Review of a minibinder against an archaeal ArnR1-like domain

The starting design was a 70-residue, three-helix minibinder that rested mainly by its first and third helices on the target, an archaeal ArnR1-like winged helix-turn-helix domain-containing protein.

Target sequence: MNLLNKTGFYSTLRLLSSIPERGKITLKLFYVKFREDSYYNAFFRVKRALLDAKLIKITGRGLGRKICITLRGERVWSLMELVFKAIEGEVFYIER

Starting binder sequence: QIRERIEEAMATFFILAAIAEEGEEDEEEAEEAEEEAAEALARLRRLMSRNISSETVSIFFSQLSAFLSS

Computed backbone of the complex, before any changes:
Amino acid sequence: MNLLNKTGFYSTLRLLSSIPERGKITLKLFYVKFREDSYYNAFFRVKRALLDAKLIKITGRGLGRKICITLRGERVWSLMELVFKAIEGEVFYIER
Amino acid sequence: QIRERIEEAMATFFILAAIAEEGEEDEEEAEEAEEEAAEALARLRRLMSRNISSETVSIFFSQLSAFLSS
């Protein structure tokens, strides 16, 4: 589990955290939305790692499978967001 | 570049920390994951300290400590 695609990890947590109250969506809808901003293969590269870390959950079977972010995953997203907002702020500050 | 490196370091750390936490069944793998997680965390701290205010770095690590304690 040494190779992590940065776009897959970040993009998954960002998308799922945008759903109110850690709501579940179908995997089909998730893939549709995920492909709008990222390479769709990026999720499959990090799926097992995210599940093993308990940052996301996938429940159900077949076409009824659903995905959501966990409370633990939402806390990780908050930490990532803190850092990236700080980086963006410093970039704007440096520019003027 | 810096954003990408910081993102990679954070993702690496969180994944390895989870493996170490789950590794009660395989102590050797858990110990390796802890060492790699510590390296990733040290790299993350260096990257953040060079590019982000010391206040933000302090807040991040305080919140990270609370997260790991839960």
């Amino acid at each position: 589990m040494n190779l992590l695609n940065k776009t897959g990890f970040y993009s998954t947590l960002r998308l799922l955290s945008s759903i109110p109250e850690r709501g579940k969506i179908t995997l089909k809808l998730f893939y549709v939305k995920f492909r709008e901003d990222s390479y769709y293969n990026a999720f499959f590269r990090v799926k097992r790692a995210l599940l093993d870390a308990k940052l996301i959950k996938i429940t159900g079977r077949g076409l009824g499978r659903k995905i959501c972010i966990t409370l633990r995953g939402e806390r990780v997203w908050s930490l990532m967001e803190l850092v990236f907002k700080a980086i963006e702020g410093e970039v704007f500050y440096i520019e003027r | 570049q810096i954003r990408e490196r910081i993102e990679e370091a954070m993702a690496t750390f969180f994944i390895l920390a989870a493996i170490a936490e789950e590794g009660e069944e395989d102590e050797e793998e858990a110990e390796e994951a802890e060492e790699e997680a510590a390296e990733a965390l040290a790299r993350l701290r260096r990257l953040m300290s060079r590019n982000i205010s010391s206040e933000t770095v302090s807040i991040f690590f305080s919140q990270l400590s609370a997260f790991l304690s839960s």

The binder's first helix ran across the target's Phe9, Tyr10, Met80 and Phe84, with salt bridges near either end. Its third helix lay along the target's helix from Arg72 to Ala86, and the loop just before it reached the target's Ile87. All structures, and all judgments of whether binding rose, fell or held, were computed rather than measured. Each step was made on the incumbent, the best design up to that point.

The first step, Glu22→Tyr, replaced a binder residue that formed a salt bridge with the target's Lys54. Compared with the incumbent, it produced equivalent predicted binding and was not kept. The tyrosine packed against the same lysine, perhaps making up for the lost charge pairing.

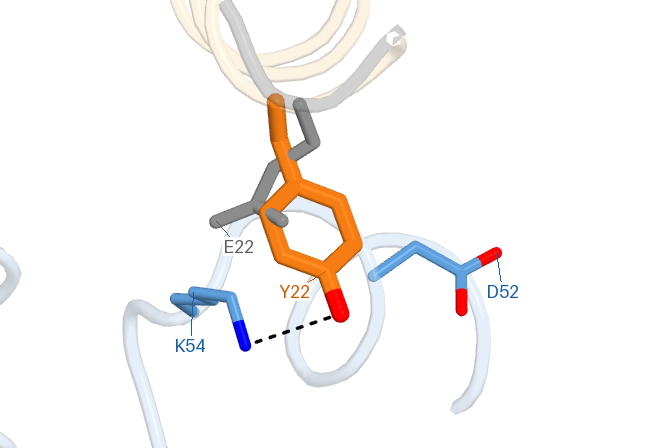
Glu22→Tyr near the target's Asp52 and Lys54, with the old binder laid onto the new pose, the old side chain gray, the new one orange and target residues blue. Each close-up shows one of several predicted models, with close polar atoms joined by dashes; the text follows the consensus of the predictions, so the two can differ.

Next came Gln1→Ser/Met10→Leu/Glu22→Asn/Glu31→Lys. Met10 had packed against the target's Met80, Val83 and Phe84, Glu22 had paired with its Lys54, and the other two had no steady contact. The variant was predicted to outperform the incumbent and replaced it. Leu10 lay against the target's Met80 and Phe84, and Asn22 hydrogen-bonded to the backbone of its Asp52. The binder's Phe14 gained the target's Phe9 and lost Leu79, while binder Thr56 left target Ala86. Leucine may suit this nonpolar patch with less flexibility than methionine, but no single substitution could be credited.

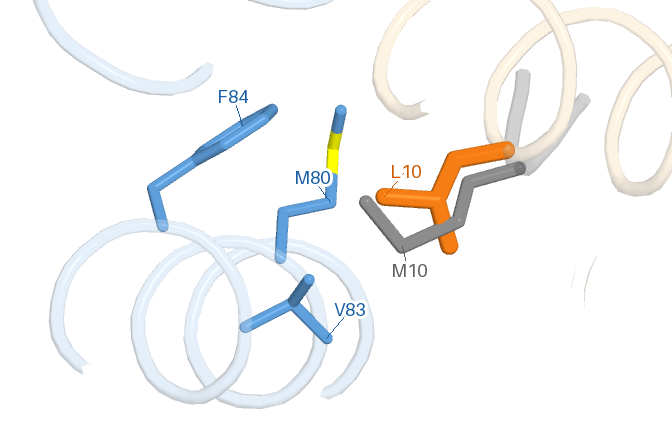
Met10→Leu beside the target's Met80, Val83 and Phe84.

Ala11→Glu changed a small residue lying against the target's Lys6 and Phe9. With it in place, predicted binding was about the same, and the incumbent stood. Glu11 touched Phe9 but made no salt bridge with Lys6. The binder's Glu7 gained a hydrogen bond to the backbone of target Thr7, and binder Phe14 regained target Leu79, without net benefit.

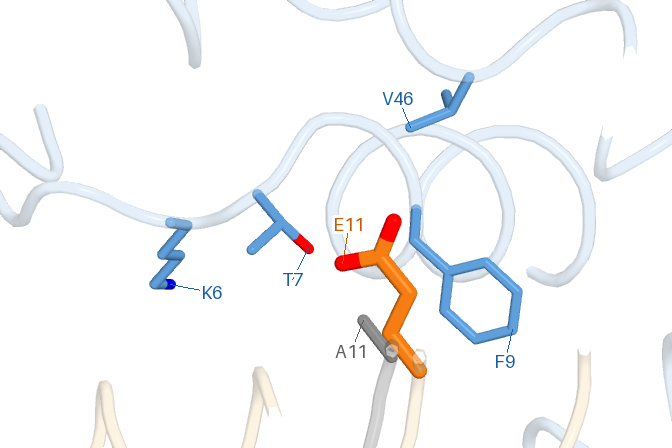
Ala11→Glu near the target's Lys6, Thr7, Phe9 and Val46.

Phe67→Ala removed a third-helix ring that lay against the target's Arg72, Arg75, Val76 and Leu79. The modelled interface became far weaker, and the substitution was dropped. The binder could no longer be placed with confidence. A methyl group presumably could not cover the surface formed by the valine, the leucine and the nonpolar stems of the arginines.

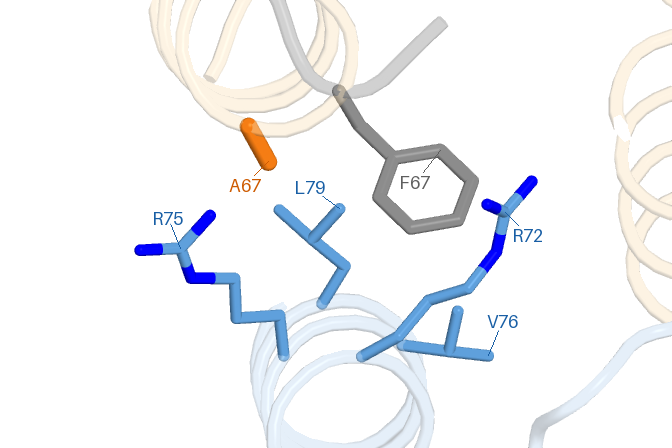
Phe67→Ala beside the target's Arg72, Arg75, Val76 and Leu79.

Met48→Ile/Phe60→Leu/Ala66→Met/Phe67→Leu followed. Met48 had touched the target's Val83, Phe60 its Leu79, Leu82 and Val83, and Phe67 the patch around its Val76, while Ala66 only grazed its Arg75. The set produced far looser predicted binding than the incumbent and was discarded. No reliable pose emerged. Losing two aromatic rings was a plausible cause, although the four effects could not be separated.

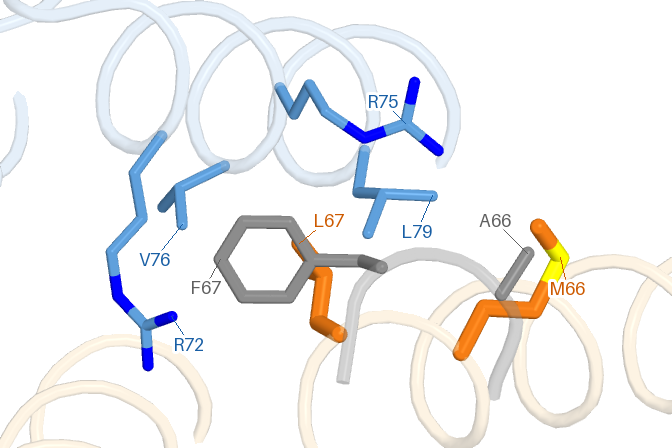
Phe67→Leu and Ala66→Met near the target's Arg72, Arg75, Val76 and Leu79.

Ile6→Ala shortened a first-helix side chain that packed against the target's Ile87. This binder was predicted to outperform the incumbent and took its place. Ala6 only brushed the target's Val83, Phe84 and Ile87, but the binder's Ile2, a helical turn away, now packed on Ile87. Removing bulk may have let the start of the helix settle more comfortably.

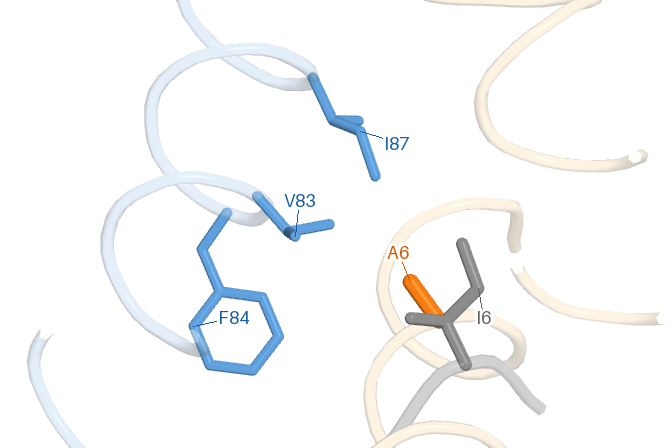
Ile6→Ala near the target's Val83, Phe84 and Ile87.

Ala11→Glu was then tried on the new incumbent, where the alanine still touched the target's Lys6 and Phe9. Computed binding was about the same, so alanine stayed. The glutamate again contacted only Phe9, suggesting room for a longer side chain but little use for its charge.

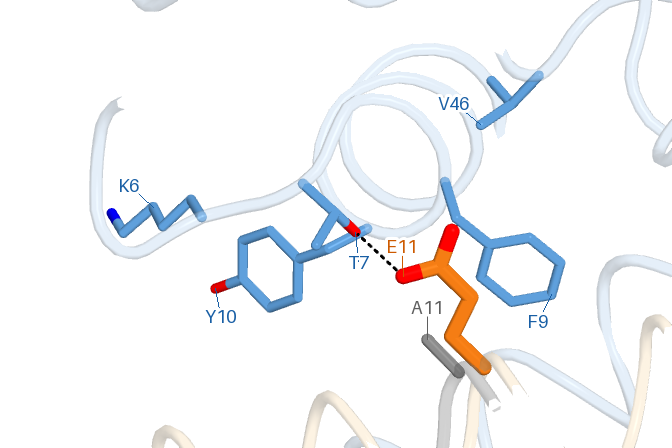
Ala11→Glu among the target's Lys6, Thr7, Phe9, Tyr10 and Val46.

Gln63→Leu altered a third-helix residue in faint contact with the target's Leu79 and Leu82. The predicted interface became neither stronger nor weaker, and the substitution was set aside. Leucine touched the same pair just as lightly, probably sitting too far out to bury its nonpolar surface.

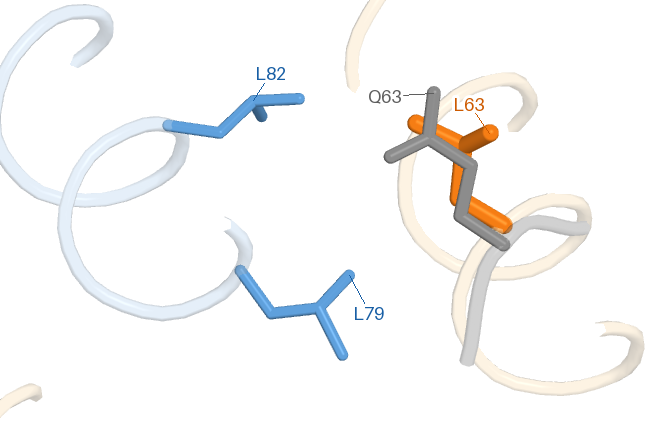
Gln63→Leu near the target's Leu79 and Leu82.

Glu7→Gln removed the charge from a side chain resting on the target's Tyr10 and Phe84. It produced tighter predicted binding than the incumbent and was carried forward. Gln7 kept both aromatic neighbors, and the binder's Ile15 added contact with the target's Asn5. A neutral amide generally costs less to withdraw from water than a carboxylate, which may explain the gain.

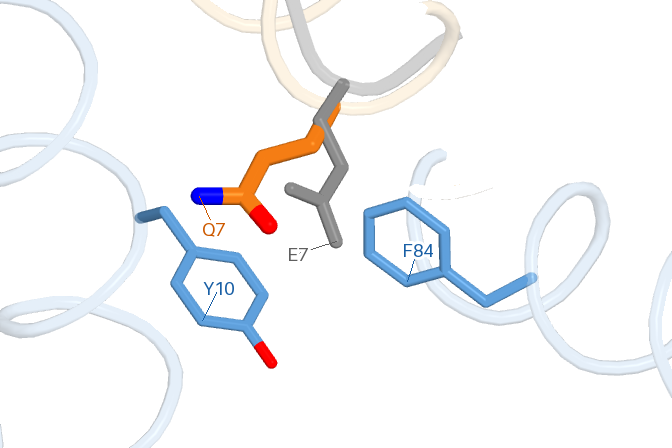
Glu7→Gln against the target's Tyr10 and Phe84.

Ile52→Ala trimmed the loop residue that packed against the target's Ala86 and Ile87. The variant was predicted to underperform the incumbent by a wide margin and was rejected. Ala52 still reached Ala86 but not Ile87, so the loop apparently needed a larger hydrophobic side chain to span both.

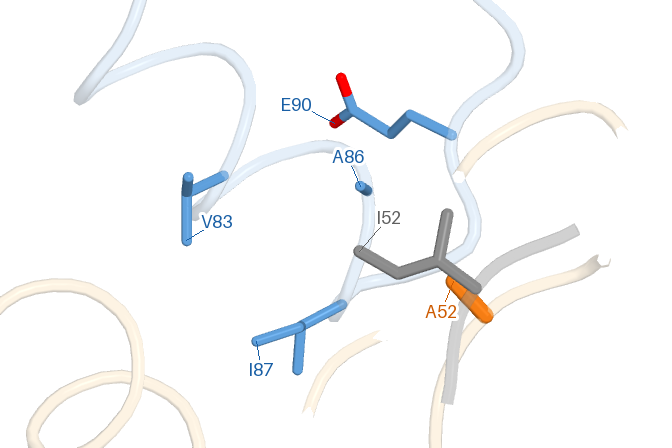
Ile52→Ala near the target's Val83, Ala86, Ile87 and Glu90.

Ile2→Ala changed another binder residue lying on the target's Ile87. With it in place, predicted binding was far weaker, and isoleucine was retained. Ala2 scarcely reached Ile87. The binder's Arg3 also lost its hydrogen bond to target Tyr10, and binder Leu10 came away from target Val83 and Phe84. A new contact between binder Gln63 and target Ile94 did not compensate. Ile2 seemed to hold this end of the helix in position.

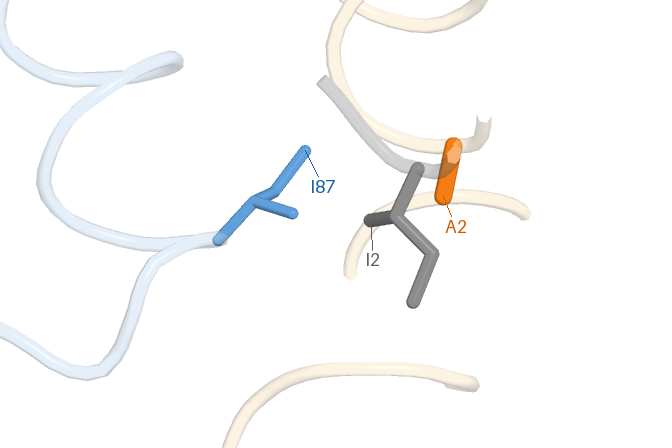
Ile2→Ala beside the target's Ile87.

Ile15→Val took one carbon from a residue touching the target's Met1, Asn5 and Phe9. The modelled interface became weaker, and the incumbent remained. Val15 kept Met1 and Phe9 but lost Asn5, and the binder's Leu16 parted from Met1. Isoleucine's extra reach probably helped it fit the target's amino-terminal region.

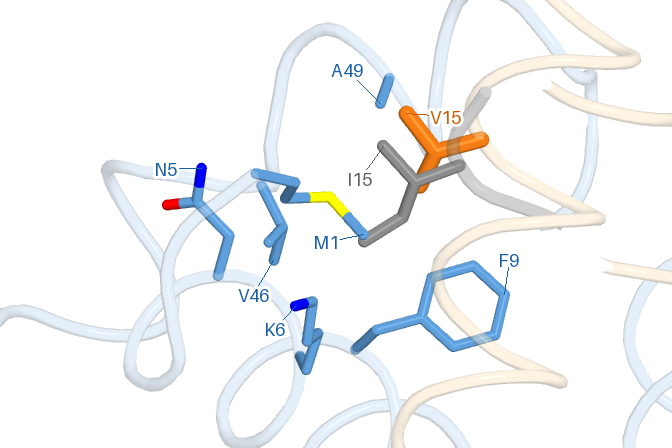
Ile15→Val among the target's Met1, Asn5, Lys6, Phe9, Val46 and Ala49.

Ala11→Glu came up again, now alongside Gln7, with the alanine still against the target's Lys6 and Phe9. It produced equivalent predicted binding and was not adopted. This time Glu11 packed on the target's Lys6, Phe9 and Tyr10 and hydrogen-bonded to the Tyr10 backbone. However, binder Glu8 lost its packing on Lys6, and binder Ile15 left target Met1 and Asn5, so gains and losses may have cancelled.

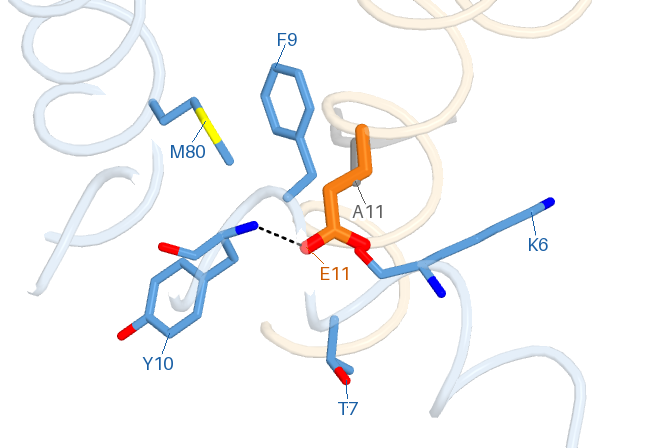
Ala11→Glu near the target's Lys6, Thr7, Phe9, Tyr10 and Met80.

Ile59→His replaced a third-helix residue that just skimmed the target's Leu82. The binder was predicted to perform like the incumbent, which stayed. Histidine made the same marginal contact, consistent with a tolerant position at the rim.

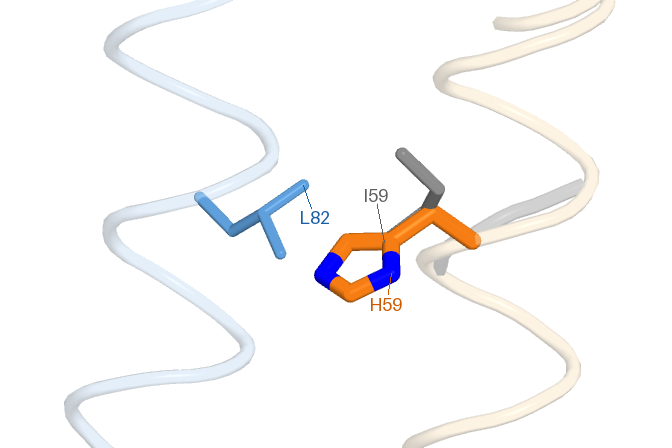
Ile59→His near the target's Leu82.

Thr12→Gln lengthened a residue in light contact with the target's Met1 and Lys6. With it in place, predicted binding was far weaker than for the incumbent, and threonine was kept. Gln12 packed on Met1, while the binder's Leu10 lost the target's Phe84. The longer side chain may have nudged the helix, but the contacts did not explain so large a drop.

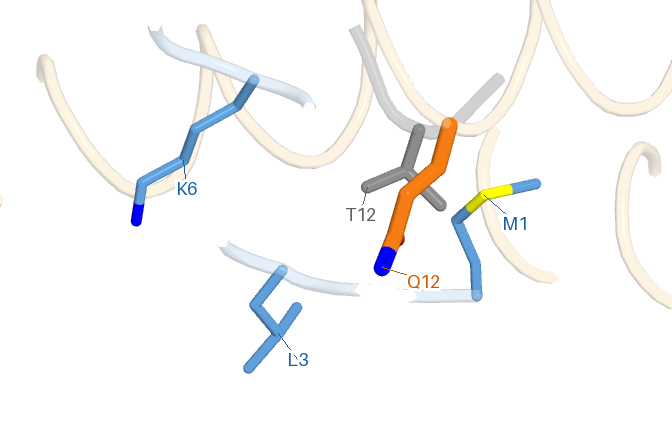
Thr12→Gln near the target's Met1, Leu3 and Lys6.

Ile2→Arg/Ile52→Val/Leu64→Lys/Phe67→His changed both isoleucines on the target's Ile87, a leucine grazing its Leu79, and the ring over its Arg72, Arg75, Val76 and Leu79. The interface was predicted to become far weaker, and none of the four was kept. The model found no trustworthy placement. Three positions already sensitive to alanine had become smaller or more polar, and any of them, or the new lysine, could have been responsible.

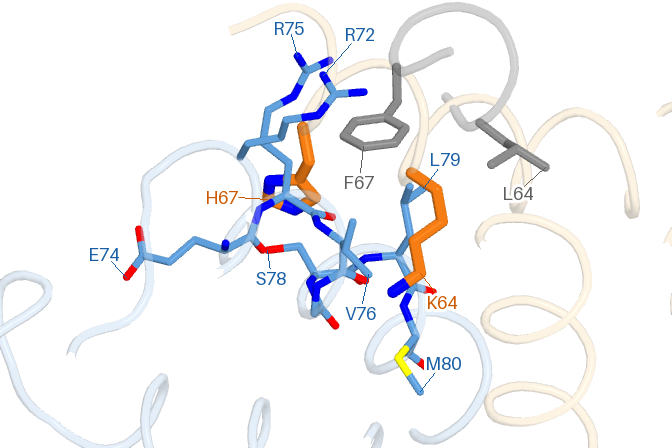
Phe67→His and Leu64→Lys, with the variant laid onto the earlier design's pose, near the target's Arg72, Arg75, Val76, Leu79 and Met80.

Phe67→Met exchanged that same ring, on the target's Arg72, Arg75, Val76 and Leu79, for a flexible nonpolar chain. It produced far looser predicted binding than the incumbent and was discarded. Again the pose was uncertain. Taken with the alanine result, this suggested that the site needed phenylalanine's broad, rigid face as well as its hydrophobicity.

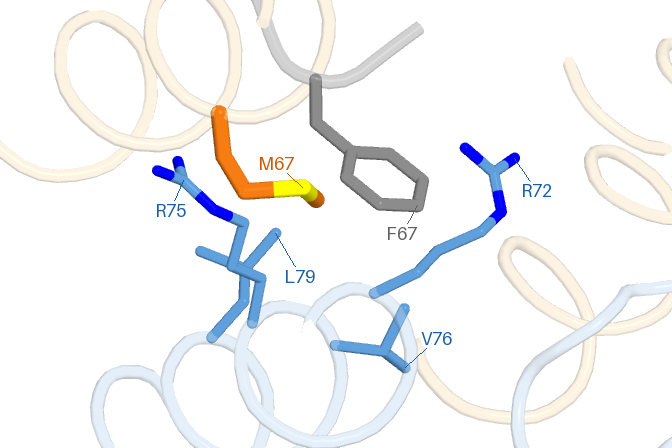
Phe67→Met beside the target's Arg72, Arg75, Val76 and Leu79.

Phe14→Arg replaced a first-helix ring packed against the target's Phe9, Val76 and Leu79. The variant was predicted to underperform the incumbent severely and was not taken forward. It yielded no dependable pose, probably because a charged side chain is costly to bury among these nonpolar residues.

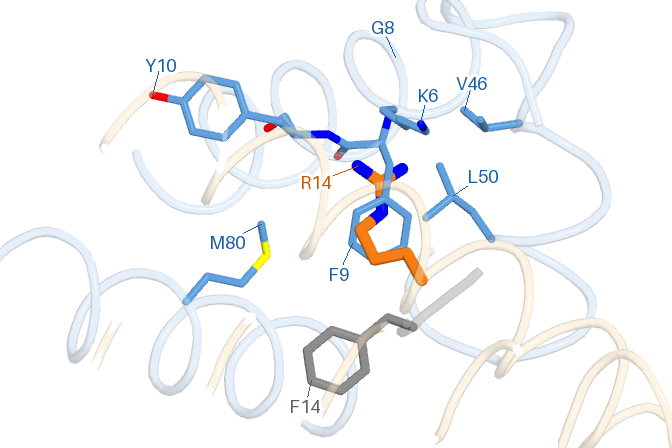
Phe14→Arg, with the variant laid onto the earlier design's pose, near the target's Lys6, Phe9, Tyr10, Val46, Leu50 and Met80.

The best design overall carried Gln1→Ser/Ile6→Ala/Glu7→Gln/Met10→Leu/Glu22→Asn/Glu31→Lys. It was predicted to bind far better than the starting design, with a confidently modelled interface.

Final binder sequence: SIRERAQEALATFFILAAIAENGEEDEEEAKEAEEEAAEALARLRRLMSRNISSETVSIFFSQLSAFLSS

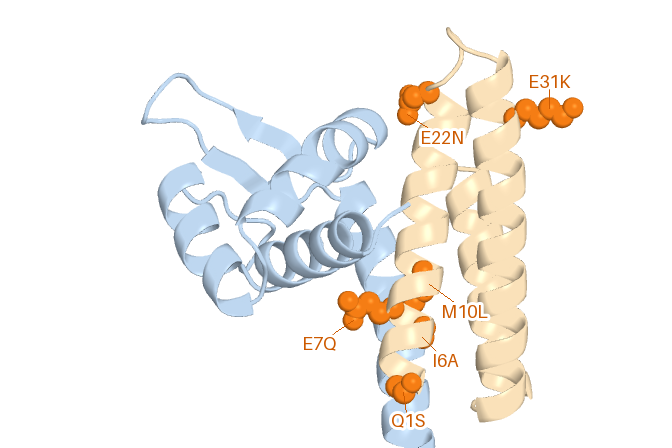
The whole final complex, with the target pale blue, the binder pale orange and side chains that differ from the start as orange spheres.

The predictions favored a binder that covered the target's nonpolar surface from Val76 to Ile87, together with Phe9. They favored phenylalanine at binder position 67, over the target's Val76, Leu79 and neighboring arginines, and at 14, between its Phe9, Val76 and Leu79. Isoleucines at binder positions 2 and 52 held the target's Ile87, and another at 15 reached its Met1, Asn5 and Phe9. Small alanine was preferred to isoleucine at binder position 6, and neutral glutamine to glutamate at 7.

The binder's Leu10, Met48 and Phe60 completed the packing around the target's Val83. Salt bridges joined binder Arg3 to target Glu88 and binder Glu8 to target Lys6, and binder Ser70 hydrogen-bonded to target Arg75. None of these binder residues was tested alone. Binder positions 11, 22, 59 and 63 tolerated the single substitutions tried, without predicted gain. The predictions argued against shortening the isoleucines at 2, 15 and 52, giving up the ring at 67, placing arginine at 14, or lengthening Thr12 to glutamine.